The starting design is a 91-residue minibinder that lays its third strand alongside a strand of its target, the copper amine oxidase N-terminal domain-containing protein from Paenibacillus uliginis. Two helices and a loop supply the surrounding contacts. The structures and binding effects described here, however plausible, are computed predictions, not measurements.

Target: MWGWGGNKRFALGVPRNSIDGIVYTPQRMQTPINVTINGELLTSSFPSIMSNSQITIPLKDTAKALRAELVITPSSSDTAKTLYTIKHNQTSASFRINQLQGEVNGKKVTLSSPPYITPGAIMIPVSLLKQMGLEVTWNSKLSELSISSK

Starting design: DDYRDYRRFVRALRRALRENGGNLTAAQLRRVLDDLIARGVDTPLIRFIRDLLDEGANVTFTGYDDDAIIMTFTYPDDDNIIKIEIDLTDQ

Computed backbone of the complex, before any changes:
Amino acid sequence: MWGWGGNKRFALGVPRNSIDGIVYTPQRMQTPINVTINGELLTSSFPSIMSNSQITIPLKDTAKALRAELVITPSSSDTAKTLYTIKHNQTSASFRINQLQGEVNGKKVTLSSPPYITPGAIMIPVSLLKQMGLEVTWNSKLSELSISSK
Amino acid sequence: DDYRDYRRFVRALRRALRENGGNLTAAQLRRVLDDLIARGVDTPLIRFIRDLLDEGANVTFTGYDDDAIIMTFTYPDDDNIIKIEIDLTDQ
């Protein structure tokens, strides 16, 4: 919940190379947000990002917090076609990097934004979790995203 | 070429498994990946696996003798499971 106070894990939305909290380089318009999953703060080396009214969250740490299984199926013919599958309870969702089309329980869905890779992290749109049936709520006063498996 | 690097990764993994009785420890797997990177084989998948190992994940290997290599990563205090399923029938 608390994204304020200190420079810990992009708490101020400023890269850690700032001096005295003053930003000396241009920054892209990406705003880190706090995420709670089932009432607990999502901790990750990679922040969840709000950009152009779209929220992306780090796949690996999100799956861990949901106690979901993550299955990665590389393509032997085209590594760009690697399939990522997240399984939570009886729901299975799959997607590919840079593709707006995903699947939930075998049915095609359109993602709100494409999943992407950053150095060290795979980022997914929070809409995928909503399409899996999770409750997703944005609190604008706290700049907080809440995800509940109930 | 990502396809060539993927095939080189799979080939190195199969060799290492064969030499070690069908299994690798986390340290042995790490060494296979480091050797590949040193030879210029460096893909997002290889980096992802290294990150799991750096986080202290255990690894087990199944399916080797059938037509797959399934790597299952687990953590000591966590129910979370990450699997990487490599299909050998396309090789």

Binder residues Ile81, Lys83 and Glu85 form backbone hydrogen bonds with target Leu70 and Ile72. The binder's first helix rests on the target loop from Pro74 to Thr79, its third helix covers target Lys60 and Ile72, and its acidic side chains pair with target Lys60, Lys64 and Arg67. Each variant adds binder mutations to the parent sequence, meaning the best design so far.

Problem: If Y6S+D78E were built, would it bind the target better than the parent sequence?

Solution: Probably not; it is predicted to fall short. The binder's Tyr6 lies against target Pro74, Ser76 and Thr79, while serine only grazes the last two. Glu78 preserves the binder's salt bridge to target Lys64, so losing the ring is the likelier cause.

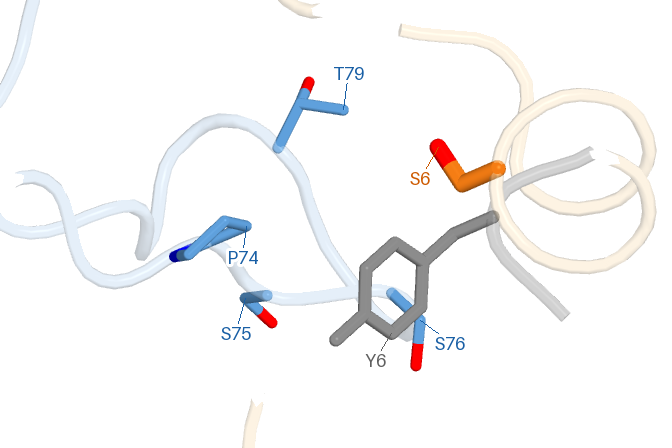
Y6S near target Pro74, Ser76 and Thr79, with the old side chain gray, the new one orange and target residues blue. Dashes in these pictures mark polar contacts in a single prediction; the text follows the consensus of the predictions, so the two can differ.

Problem: Would P44H+K83R change how the binder holds the target?

Solution: Yes, it is predicted to bind more strongly. In the third helix, Pro44 has no steady contact, whereas histidine reaches target Ile117 and Ile122. Arg83 keeps lysine's backbone bonds and salt bridge to target Glu69, though it loses some packing and sits near the like-charged target Lys87. The new hydrophobic contact may explain the gain, but neither mutation is tested alone. Both join the parent sequence.

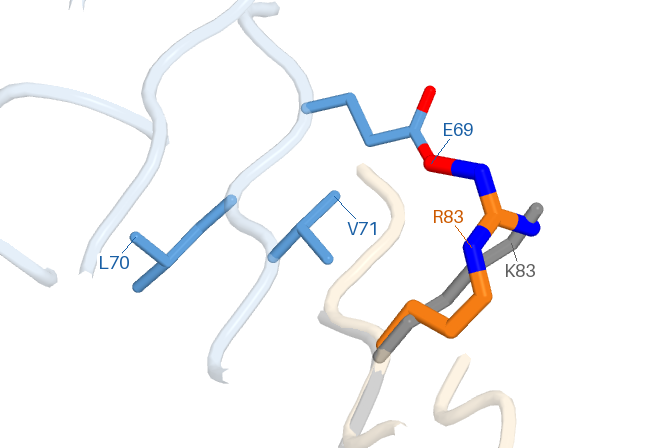
K83R beside target Glu69, Leu70 and Val71.

Problem: Would you expect D2Y+E85F to help the binder engage the target?

Solution: No, predicted engagement seems unaffected. Where Asp2 touches only target Thr79, tyrosine also reaches Ser77 and Asp78 and hydrogen-bonds to the Ser75 backbone. The binder's Phe85 keeps its strand pairing but loses glutamate's contact with target Val71. Gains and losses may cancel.

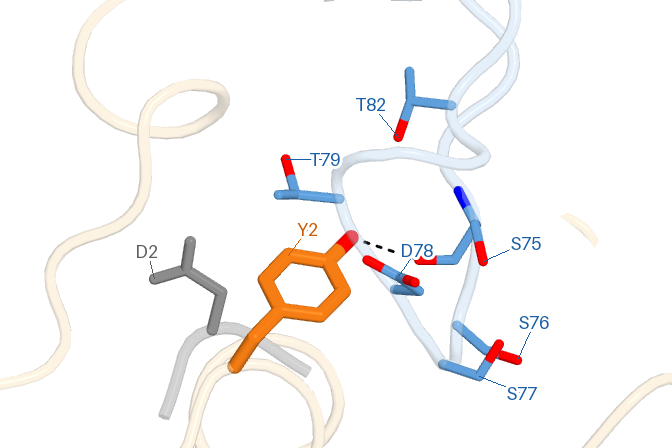
D2Y along the target loop from Ser75 to Thr79.

Problem: How would you describe the impact of Y3N+N80F on binding?

Solution: Positive, the prediction says. Binder position 3 trades packing on target Ser77 for hydrogen bonds to target Thr79. In the binder's loop, Phe80 gives up asparagine's bond to the target Ala68 backbone but spreads across target Lys60, Ala63 and Lys64, whose carbon-rich side chains can cushion a ring. Either change could be responsible, and both enter the parent sequence.

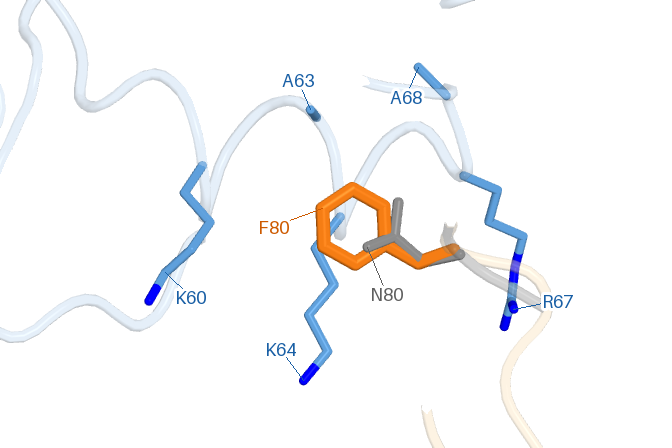
N80F beside target Lys60, Ala63, Lys64 and Ala68.

Problem: Is D2L+D78E a good idea or a bad one for binding?

Solution: Neither, really; modelled binding holds steady. Leu2, like aspartate, only brushes target Thr79. The binder's Asp78 now pairs with target Arg67, and glutamate switches to target Lys64, exchanging one salt bridge for another.

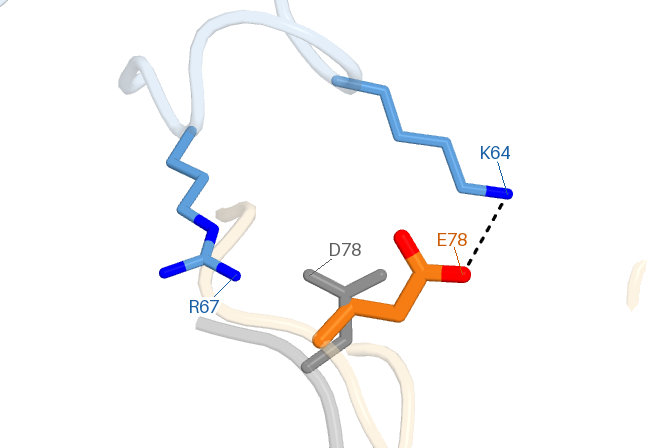
D78E with target Lys64 and Arg67.

Problem: Is N3Q+I82F predicted to strengthen or weaken binding?

Solution: It is predicted to weaken it. Gln3 extends asparagine's reach, bonding to the backbone of target Ser76, Asp78 and Thr79. Phe82 meets target Lys60 and Leu70 as isoleucine does, but the binder's Phe80 loses target Lys60 and its Ile84 loses target Ile72. The larger ring may crowd its neighbours.

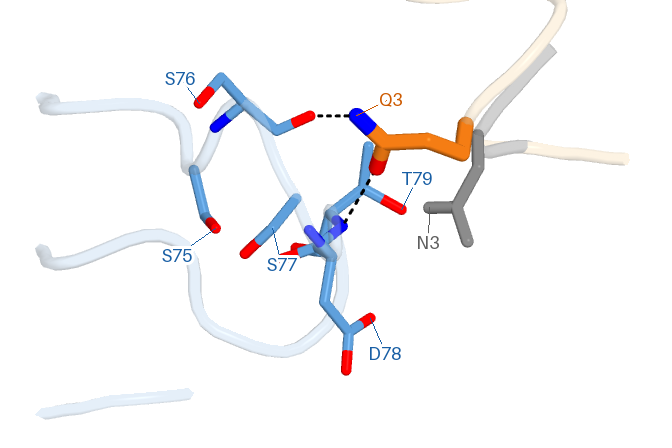
N3Q along the target loop from Ser75 to Thr79.

Problem: Supposing N3Q+I86L were made, would it outdo the parent sequence?

Solution: Probably not; they are predicted to be even. Gln3 again bonds along the target loop, and Leu86 settles against target Pro74, which isoleucine only skims. Glutamine's apparent harmlessness here points to Phe82 as the previous variant's problem.

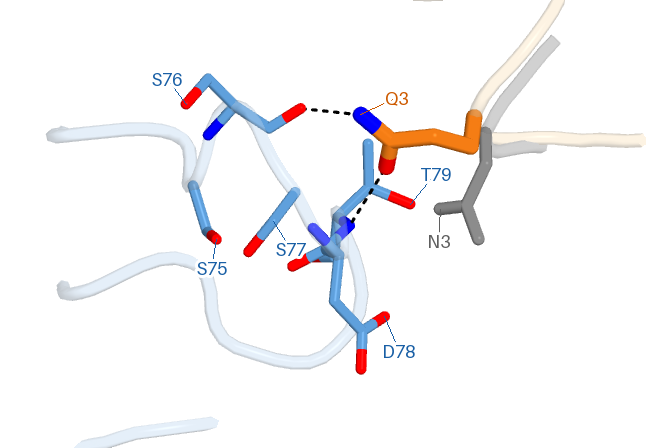
N3Q near target Ser76, Asp78 and Thr79.

Problem: Would D2E+H44D make the binder grip any differently?

Solution: No, computed binding is essentially unchanged. Glu2 makes fuller contact with target Thr79, while Asp44 keeps target Ile117 but lets go of Ile122. The binder may not need histidine's full reach.

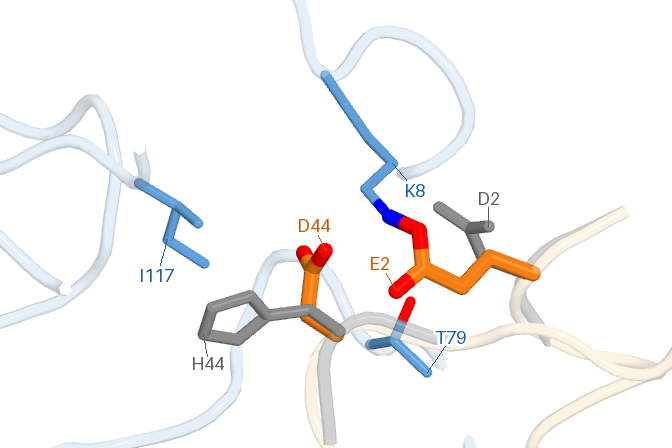
H44D and D2E with target Thr79 and Ile117, the old binder laid onto the new pose.

Problem: Should H44A+I82D help the binder engage the target?

Solution: No, it is predicted to hinder engagement severely. Ala44 loses both target isoleucines. Asp82 leaves target Lys60 and scarcely reaches Leu70, and the binder's Ile81 loses its backbone bond to that leucine. A charge in this hydrophobic spot plausibly disrupts the strand pairing, though alanine may share the blame.

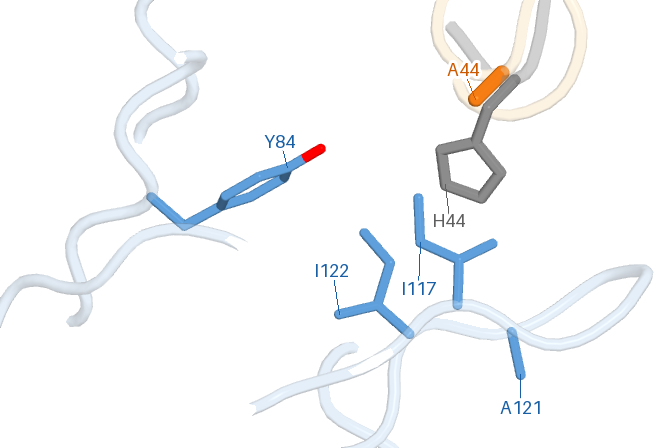
H44A near target Ile117 and Ile122.

Problem: What impact does L52F+D87E have on binding?

Solution: Most likely a negligible one, by prediction. Phe52 rests on target Lys60 just as leucine does, and neither acid at binder position 87 makes steady contact. Nearby packing rearranges without evident benefit.

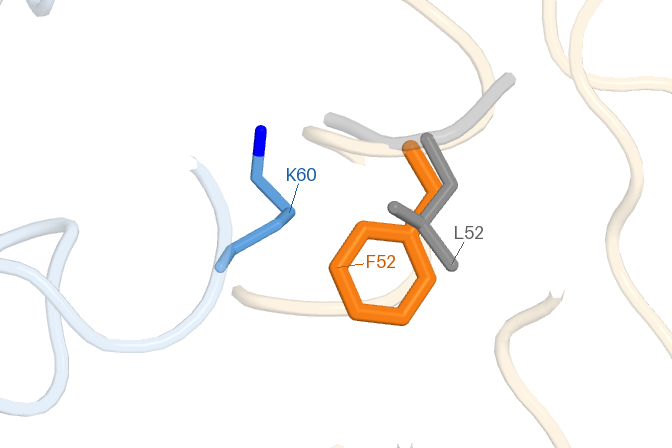
L52F beside target Lys60.

Problem: What about D5N+T60N: good or bad for binding?

Solution: Neither; predicted affinity stays level. These binder positions, in the first helix and first strand, make no steady target contact before or after mutation.

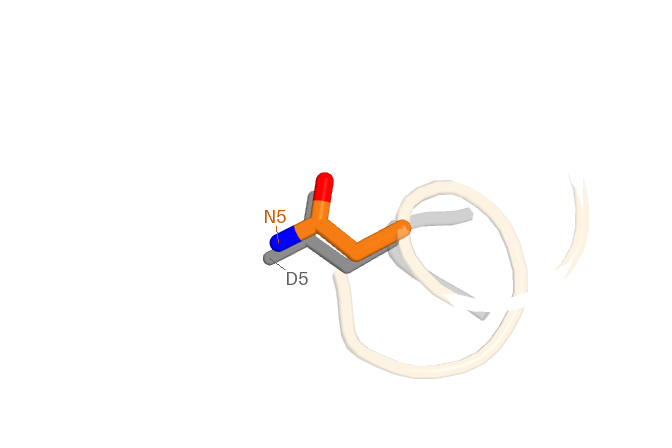
D5N, with no target residue close enough to draw.

Problem: Should H44Y+D90N strengthen or weaken binding?

Solution: Neither; predicted binding stays about the same. Tyr44 covers target Ile117 and Ile122 much as histidine does. Near the binder's end, Asn90 loses aspartate's hydrogen bond to target Ser76, apparently at little cost.

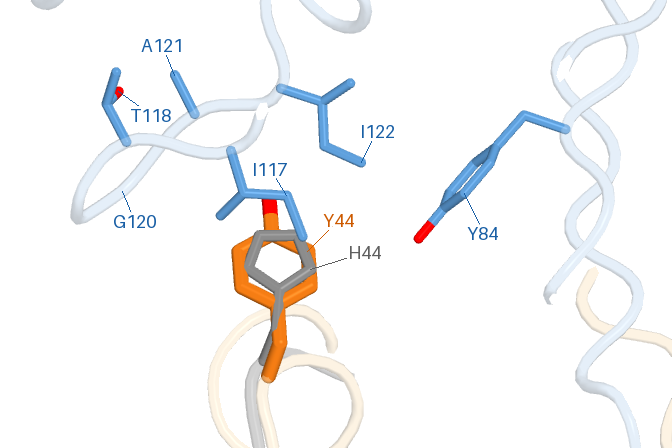
H44Y beside target Ile117 and Ile122.

Problem: If built, would N3Q+D87H beat the parent sequence?

Solution: Probably not; the prediction is a tie. Gln3 repeats its bonds to the target loop, His87 comes just within reach of target Thr73 and Ser76, and the binder's Tyr6 slips off Ser76. Again, glutamine's wider reach brings no evident reward.

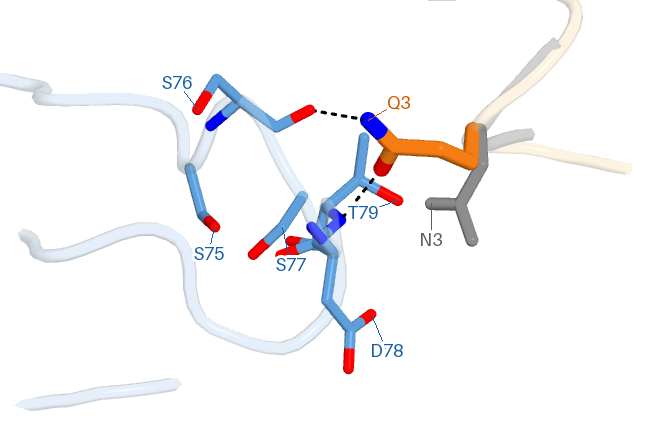
N3Q with target residues Ser75 through Thr79.

Problem: Would F80W+I86V alter the binder's hold on the target?

Solution: No, the modelled hold is much the same. Trp80 keeps phenylalanine's contacts, adding target Arg67 and a hydrogen bond to the target Ala68 backbone. Val86 loses isoleucine's faint contact with target Pro74. The contacts do not explain why the larger ring brings no gain.

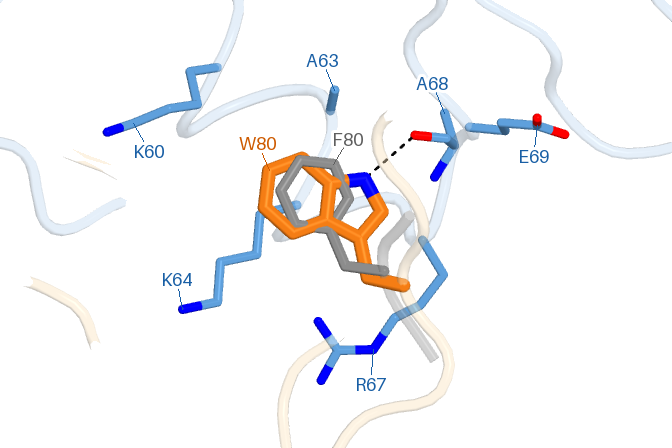
F80W among target Lys60, Ala63, Lys64, Arg67 and Ala68.

Problem: Do you expect D51E+R83W to improve engagement?

Solution: No, it is expected to hinder it. Glu51 makes only glancing contacts with target Phe46, Lys60 and Gly120, where aspartate makes no steady ones. Trp83 keeps the backbone bonds and contact with target Val71 but cannot form arginine's salt bridge to target Glu69, and the binder's Ile81 also loses that glutamate. The missing charge pair is the likeliest explanation.

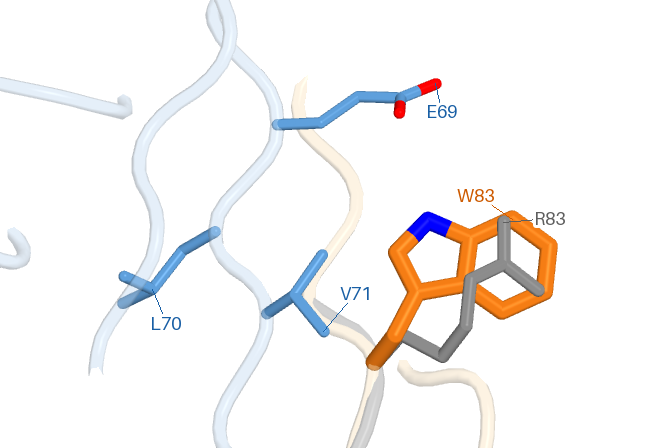
R83W beside target Glu69, Leu70 and Val71.

The best design overall carries Y3N+P44H+N80F+K83R. It is predicted to bind far better than the starting design, with a confidently modelled interface.

Final design: DDNRDYRRFVRALRRALRENGGNLTAAQLRRVLDDLIARGVDTHLIRFIRDLLDEGANVTFTGYDDDAIIMTFTYPDDDFIIRIEIDLTDQ

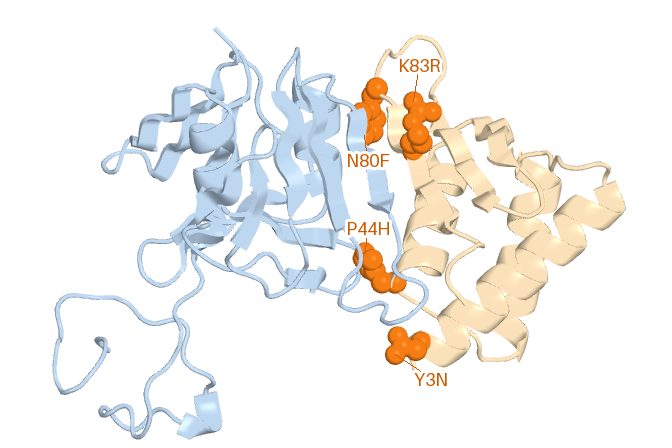
The final complex, with the target pale blue, the binder pale orange and side chains that differ from the start as orange spheres.

For this target, the predictions favor binder residues 81 to 85 paired with the backbone of target Leu70 and Ile72. Along that binder strand, they favor isoleucine at 82 and a positive side chain at 83, facing target Glu69. Around it, they favor tyrosine at binder position 6 over target Pro74, an aromatic at 80 across target Lys60, Ala63 and Lys64, and an amide at 3 to hydrogen-bond with the target loop. Binder position 44 appears to want enough length to reach target Ile117, which histidine, tyrosine and aspartate all provide. The binder's Leu45, Phe48 and Ile84 and its acids at 55 and 79 complete the interface, though they are never varied.

The changes to avoid, inferred from paired mutations, are shrinking binder Tyr6, putting a charge or bulky ring at 82, and removing the positive charge at 83. Extra contacts at the edges, such as binder positions 2, 86 and 87, bring no predicted gain.